# A nanobody against a bacterial plasmid stabilization protein

The target is a bacterial plasmid stabilization system protein. The site is mostly helical, with a loop and part of a strand also contributing.

Target sequence: MEFHIELTELALEMIGAIKDRREQQGIIHRIQKLKREPLQQGKPLTGDLKGLYSVRAVGQRYRVVYQVKSEKIIVVVVGVGRRKEGDKKDVYTLLKKLLERPDG

Starting nanobody: EVKLVESGGGLVQPGGSLRLSCAASGGGFSVFVMGWYRQTPGKQRDLVADIMGAGTTNYGDSVKGRFTISRDNTKNTVYLQMNSLKPEDTAVYYCAREDLRYWDSSGNSYKYWGQGTQVTVSS

Computed backbone of the complex, before any changes:
């Protein structure tokens, strides 16, 4: 069963801000793999990001954060960014802040 | 719907210049990789240049130093400035855009293509 991949406006902006073409292409390729068995590939996130999943991309430098809408057979990629534990620019830290917005 | 419309091709003498434009419609122009490819009859399309949403450029070896790709995100347009043109630059030039949701089994990441514009470099 293949899921449809959707990207939020935020996820598109995050991908578009990547300056290294090889890294951007690696992220796109990783996202494409979520078409099959998206719940078995990623780890569930906790806390403020509960209900979302993440997978590693470009080695361990990037994370793809997504939601699976199983009834609609859709994967929604909500964010993409570098993993920088303890840093304000860490992808999870940024997503916690940005996804608190009422329209997001 | 994504649509790409090329313009600016034509006949030019060796050593001359042309500027190609590609007007894009559809959402998300500023985040996608845009490219120019060229093709001669009986051959596959070759990369001429591409440009990322963040501005990083890449050029085919045969055009480095002579061609410049740029983009204007406010006009949804990508440009190819072609200087010091040679007869071997004669080809149909295609504008192309990658798609983050689509990929084919041949490894081609560019889903959307324009109709092409002819560039002819001849005496």

Residues are numbered sequentially along each chain, not by an antibody scheme. Every structure here, like every gain, loss or tie, is computed rather than measured.

At the outset, the binder's CDR2 lies along target residues Lys19 to Gln24, while CDR3 reaches target Leu7, Leu12, Ile15, Ile28 and Gln32. Each candidate is made from the best design so far, the incumbent, and compared with it.

## Around target Arg21 and Gly16

The first candidate, D50G, removes a CDR2 aspartate that forms a salt bridge with target Arg21. In this model, it leaves the binder far better at binding, and it becomes the incumbent. Gly50 makes no steady contact, but CDR3 shifts: Arg101 gains target Leu12 and Gly107 a backbone hydrogen bond to target Gln32, while Leu100 loses target Ile15 and Ile28. These exchanges do not readily explain so large a gain.

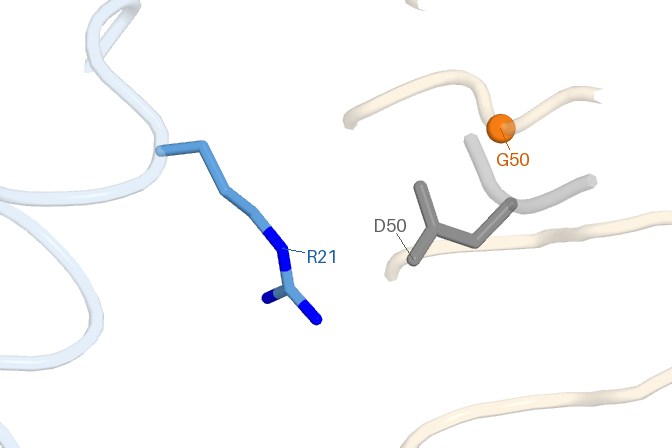
D50G beside target Arg21, with the old side chain gray, the new residue orange and the target blue. Throughout, dashed lines are the polar contacts of just the one model drawn; only those that persist from model to model count as bonds in the text.

V33Q replaces a CDR1 valine resting against target Arg21. Of the two designs, the better predicted binder is the incumbent. Gln33 still meets Arg21, and binder Ser109 gains a hydrogen bond to it, but Gly107 loses its bond to target Gln32. The cost may lie in how CDR3 settles.

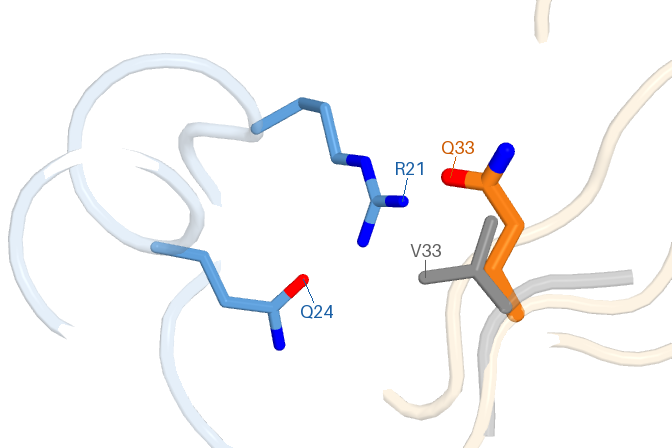
V33Q with target Arg21 and Gln24.

Next, G53H puts histidine where a CDR2 glycine grazes target Gly16. The computed outcome for binding is a steep decline. The candidate cannot be placed reliably on the target; perhaps a ring does not fit so close to the helix.

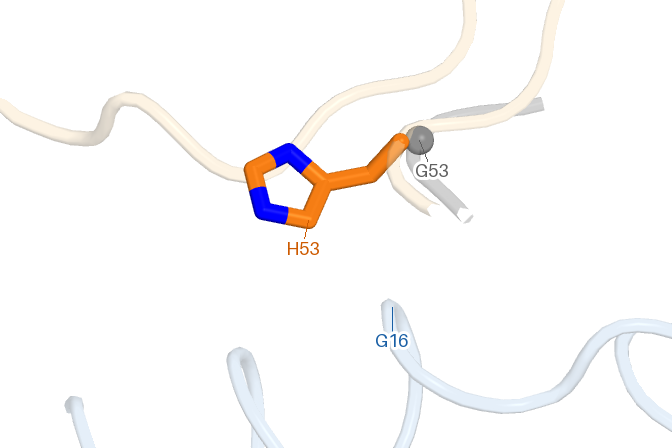
G53H with target Gly16.

## The hydrophobic patch and the neighbouring loop

L100F edits a CDR3 leucine that now touches only target Leu12. There is reason to expect stronger binding, and the edit is carried forward. Phe100 spans target Leu12, Ile15 and Ile28, and binder Ala54 makes a backbone hydrogen bond with target Gly16. The broader ring probably covers this aliphatic patch more fully.

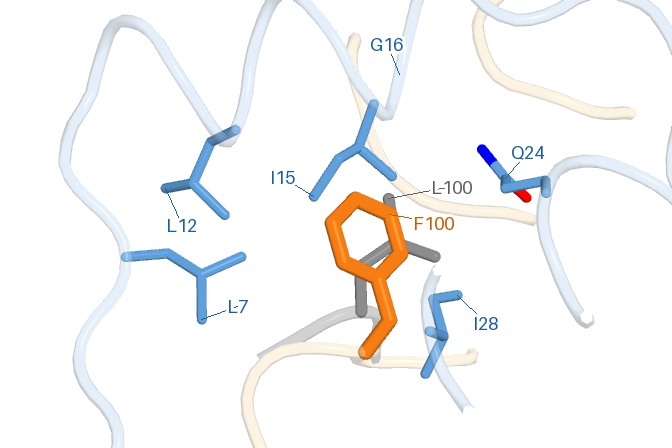
L100F among target Leu12, Ile15 and Ile28.

V33Q is tried on this incumbent, where Val33 only brushes target Arg21 and Gln24. The candidate is predicted to bind much more loosely. Gln33 hydrogen-bonds to Arg21, but binder Trp103 loses target Ile5, Arg101 loses target Leu12, and the backbone bond to target Gln32 passes from Gly107 to Arg101. The local gain apparently cannot pay for the disturbance in CDR3.

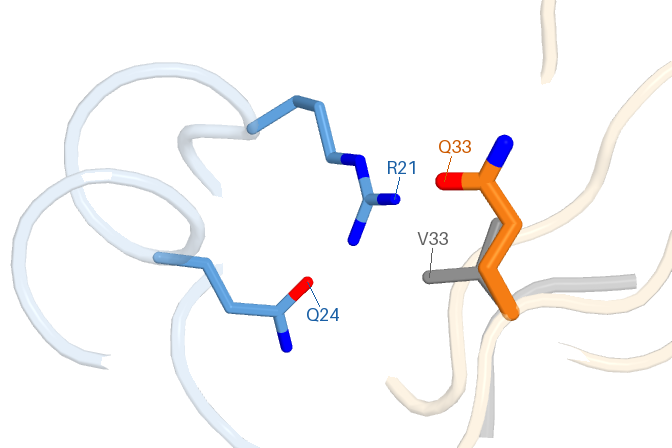
V33Q near target Arg21 and Gln24.

M52W and T56Y arrive together in CDR2. Met52 lies across target Lys19, Asp20, Arg21 and Gln24, and Thr56 hydrogen-bonds to the Lys19 backbone. My read of the prediction is a large loss of affinity. No dependable pose emerges. Two aromatics may crowd the target loop, though neither can be blamed individually.

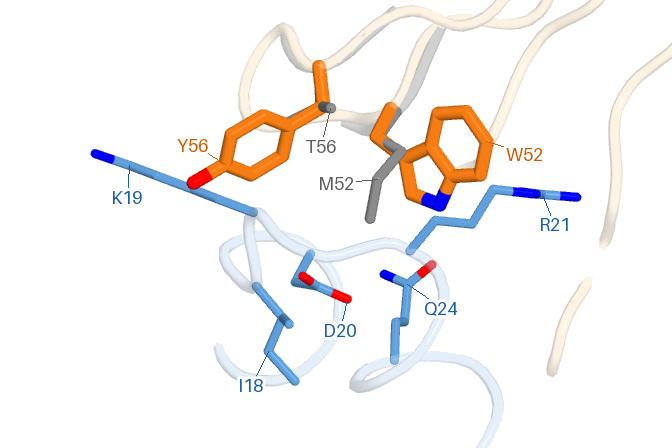
M52W and T56Y laid onto the earlier pose, with target Ile18 to Arg21 and Gln24.

F100M with R101T replaces both the ring on the hydrophobic patch and the arginine against target Leu12. The modelled binder comes out far worse. Met100 holds only target Ile15, and Thr101 scarcely reaches target Leu7 and Leu12. Thinner coverage of the patch is the likely cost of the pair.

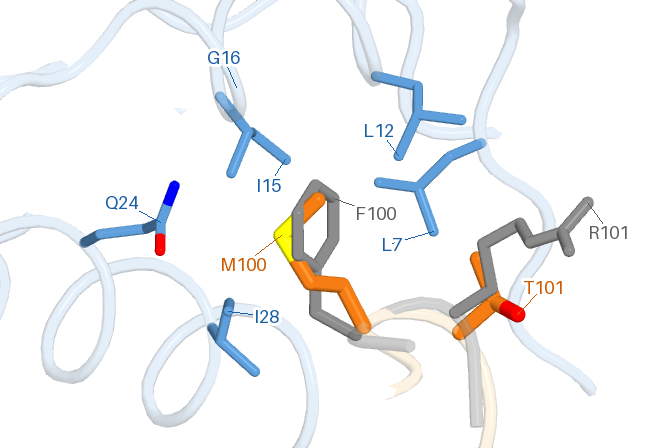
F100M and R101T with target Leu7, Leu12, Ile15 and Ile28.

## The target strand and binder position 50

D104I changes a CDR3 aspartate with no steady target contact. The prediction favors the incumbent over this candidate. Ile104 does reach target Ile5, Leu7, Ile28 and Ile31, with a backbone hydrogen bond to Lys35. However, binder Trp103 loses target Ile5 and Gln32, and Gly107 its bond to Gln32, so the new packing seems to come at its neighbours' expense.

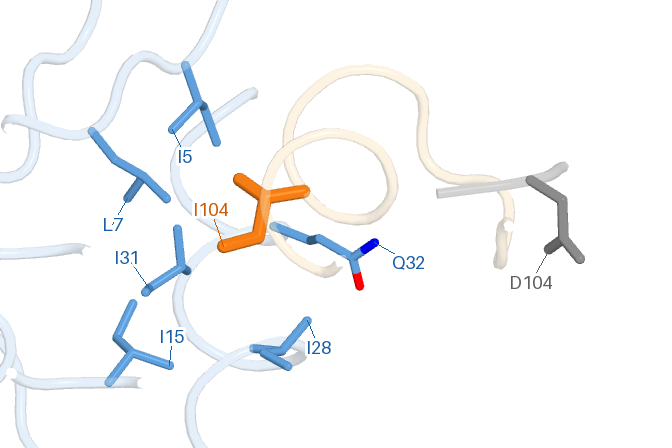
D104I with target Ile5, Leu7, Ile28 and Ile31, the old binder laid onto the new pose.

G50D restores aspartate where the binder's glycine has no lasting contact. The computed result is a decline in binding. Asp50 does not recover its salt bridge, and CDR3 loses contacts with target Ile5, Leu12 and Gln32 while gaining others. This position may act indirectly, through the seating of the loops.

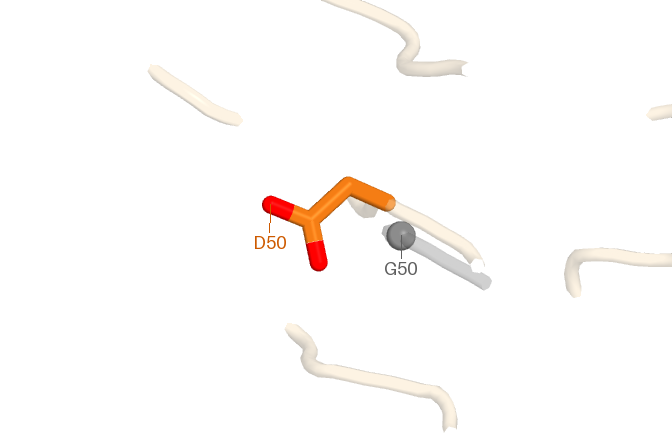
G50D, with no target residue near enough to draw.

## CDR2 and the CDR3 aromatics

M52W and F100N replace the methionine on the target loop and the ring on target Leu12, Ile15 and Ile28. Binding is expected to be much weaker. With no trustworthy pose, I can only suggest that extra bulk at the loop, a polar amide on the patch, or both are responsible.

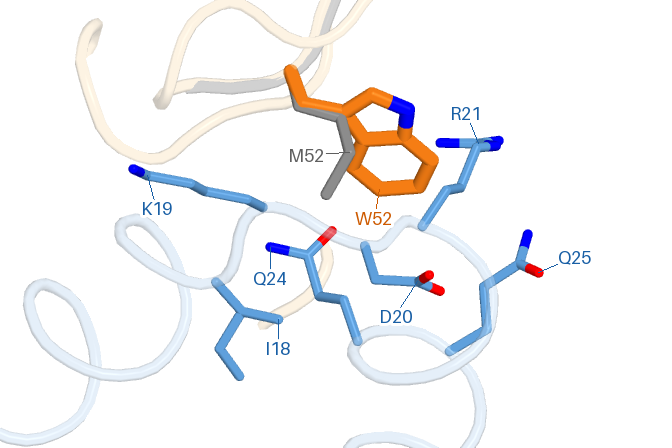
M52W laid onto the earlier pose, with target Lys19, Asp20, Arg21 and Gln24.

N58D alters a CDR2 asparagine that skims target Arg21, while F100W enlarges the ring on the patch. The candidate is predicted to be looser than the incumbent. Asp58 has no steady contact, Trp100 keeps the phenylalanine's partners, and binder Ala54 loses its bond with target Gly16. The larger ring reaches nothing new, though either edit could carry the cost.

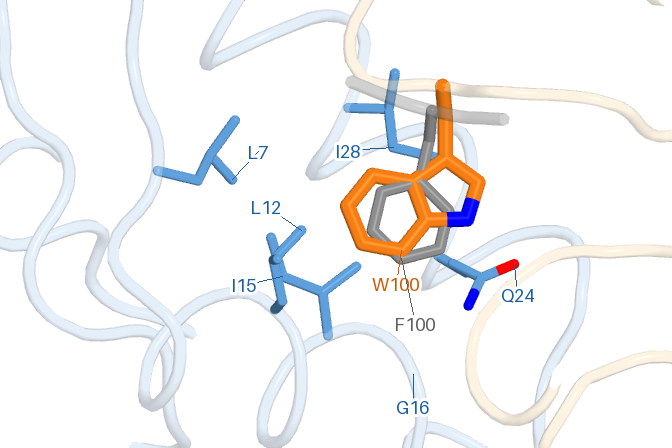
F100W against target Leu12, Ile15 and Ile28.

M52Q alone swaps the methionine spanning target Lys19 to Arg21 and Gln24 for a polar chain of similar length. I read the model as showing a large drop in affinity. Gln52 hydrogen-bonds to the backbone of target Ile18 and Lys19 but keeps its packing only against Arg21. An amide must shed water to make such bonds, and they probably cannot replace methionine's broad nonpolar contact.

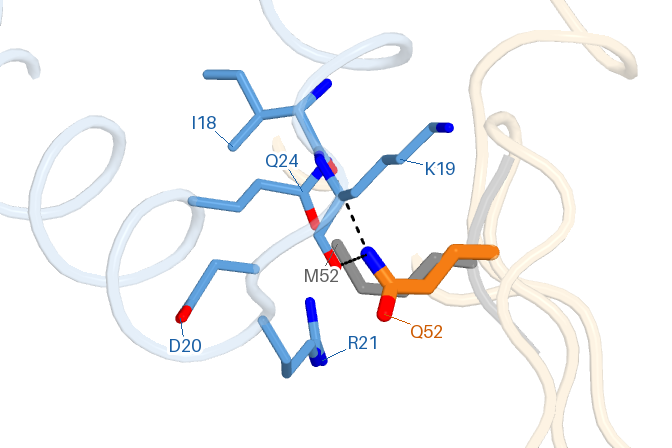
M52Q with target Ile18, Lys19 and Arg21.

V33Q is paired with W103F, editing the valine that brushes target Arg21 and Gln24 and the tryptophan on target Ile5 and Gln32. In the model, the pair appears to worsen binding. Gln33 hardly meets Arg21, Phe103 trades Ile5 for target Ile28, and binder Gly107 loses its bond to Gln32. The two effects cannot be cleanly separated.

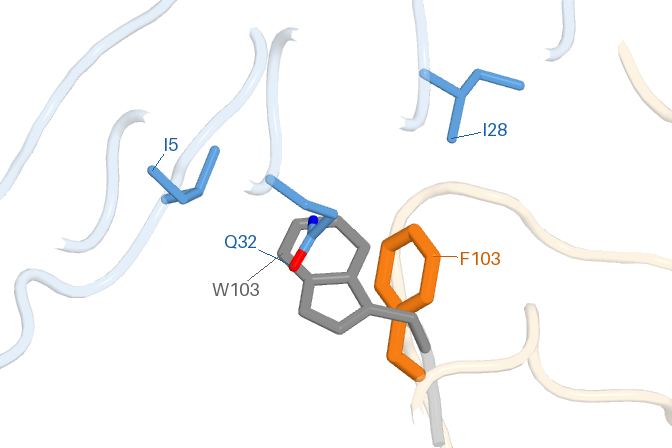
W103F with target Ile5, Ile28 and Gln32.

W103S removes that same ring from target Ile5 and Gln32. Of the two designs, the incumbent is by far the better predicted binder. Ser103 retains only Gln32, and the hydrogen bonds from binder Ala54 and Gly107 disappear, although Arg101 gains one. A large side chain here probably helps seat CDR3.

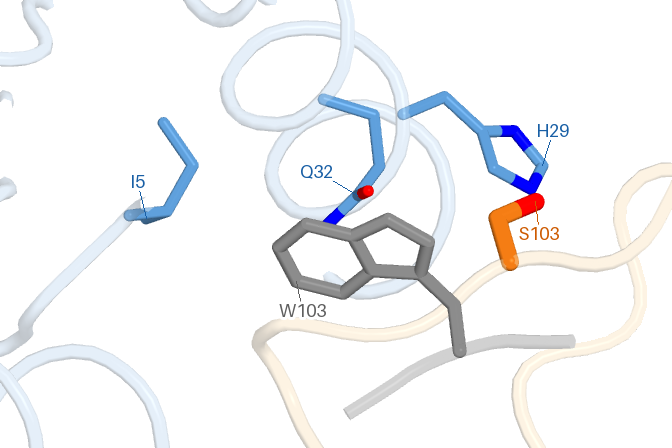
W103S with target Ile5, His29 and Gln32.

F100M now comes alone, replacing the ring on target Leu12, Ile15 and Ile28. Computed binding declines. Met100 touches the same residues, but binder Ala54 loses its bond with target Gly16. A flexible chain may fill the patch less snugly than a phenyl ring.

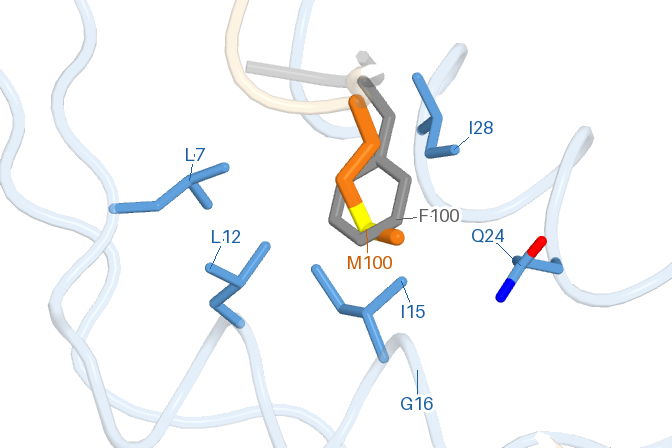
F100M among target Leu12, Ile15 and Ile28.

W103Y offers another aromatic in place of the tryptophan on target Ile5 and Gln32. There is reason to expect weaker binding. Tyr103 contacts target Ile28 and Gln32 and hydrogen-bonds to the Ile28 backbone, but the Ile5 contact and binder Gly107's bond are gone. In this arrangement, the wider indole seems to bridge strand and helix better.

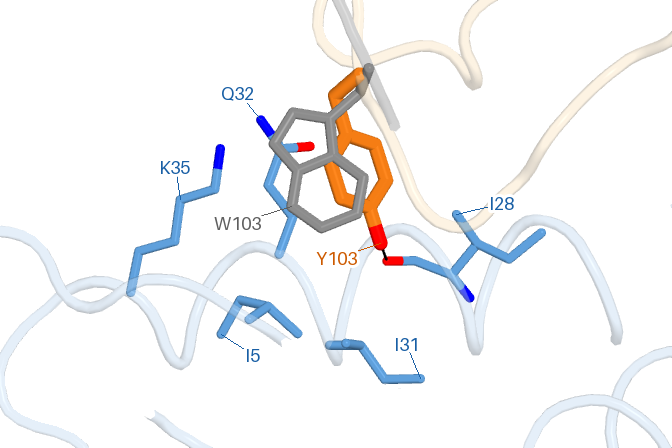
W103Y with target Ile5, Ile28 and Gln32.

G53A adds a methyl to the binder glycine that grazes target Gly16. Predicted binding is about on par with the incumbent, which stays. Ala53 rests against Gly16 while its neighbour Ala54 loses the backbone bond there, plausibly an even trade.

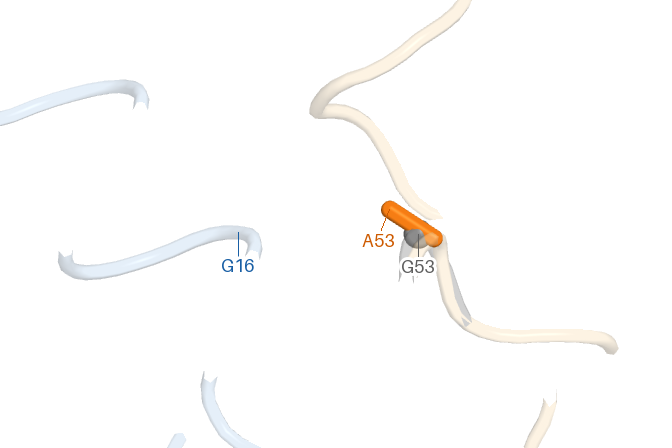
G53A beside target Gly16.

## From the target strand across to Arg21

G50D and D104I are combined, at two binder positions without steady target contacts. My read of the prediction is a gain in affinity, and both edits are carried forward. Ile104 sits among target Ile5, Leu7, Ile28, Ile31 and Gln32, with a backbone hydrogen bond to Lys35, while Asp50 only grazes Arg21. Binder Phe100 adds target Gly16 and Gln24, and Trp103 gives up Ile5 and Gln32.

Each edit alone lost to the same incumbent, so the benefit belongs to the pair. Perhaps Asp50 favors a seating that suits Ile104, but the contacts do not show how.

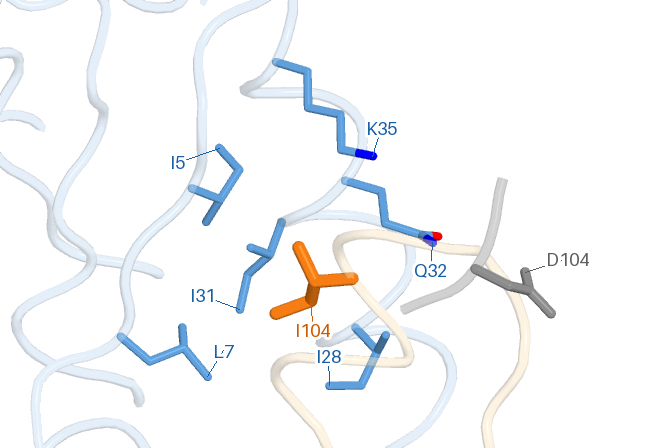
D104I with target Ile5, Leu7, Ile28, Ile31, Gln32 and Lys35, the old binder laid onto the new pose.

V33Q is made in this background, where Val33 lies against target Arg21. In this model, it leaves the binder better at binding, and it is kept. Gln33 still rests on Arg21, binder Trp103 joins it there, and Ile104 gains a backbone hydrogen bond to target Gln32 as Ser105 loses one to target Lys35. Given its earlier losses, glutamine's value probably depends on how CDR3 is arranged.

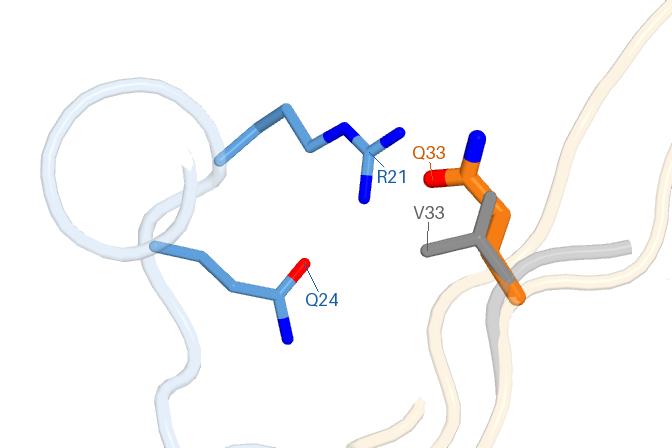
V33Q alongside target Arg21 and Gln24.

## The whole interface

The best design overall differs from the start by V33Q, L100F and D104I, with position 50 back to aspartate. It is predicted to bind far better than the start, with a confidently modelled interface.

Final nanobody: EVKLVESGGGLVQPGGSLRLSCAASGGGFSVFQMGWYRQTPGKQRDLVADIMGAGTTNYGDSVKGRFTISRDNTKNTVYLQMNSLKPEDTAVYYCAREDFRYWISSGNSYKYWGQGTQVTVSS

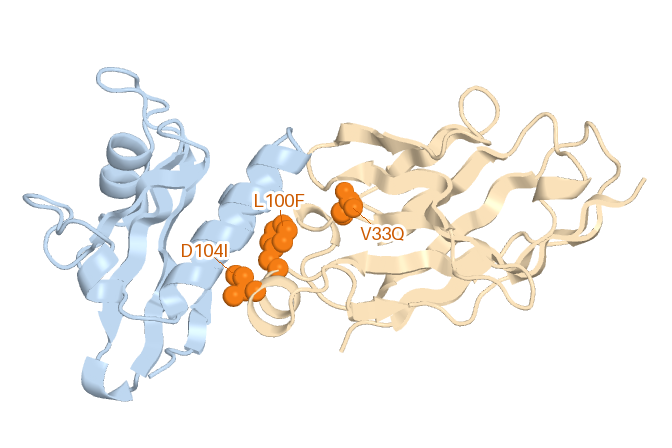
The final complex, with the target pale blue, the binder pale orange and side chains that differ from the start as orange spheres.

The predictions favor a CDR3 that covers the target's nonpolar surface. Binder position 100 does best with phenylalanine over target Leu12, Ile15 and Ile28. Position 103 prefers tryptophan, which finally lies against target Arg21, Gln25 and Ile28. Isoleucine at 104 extends coverage to target Ile5, Leu7 and Ile31, but helps only alongside binder Asp50, and Gln33 helps only once both are present.

At the target loop, the favored design keeps binder Met52 for broad packing and Thr56 for its bond to the target Lys19 backbone. Nearby, binder Glu98 retains its salt bridge with target Arg21, though it is never varied, and position 53 should stay as small as glycine or alanine. The predictions argue against crowding CDR2, trading the packing of Met52 or Trp103 for polar side chains, and assuming that an edit behaves alike in every background.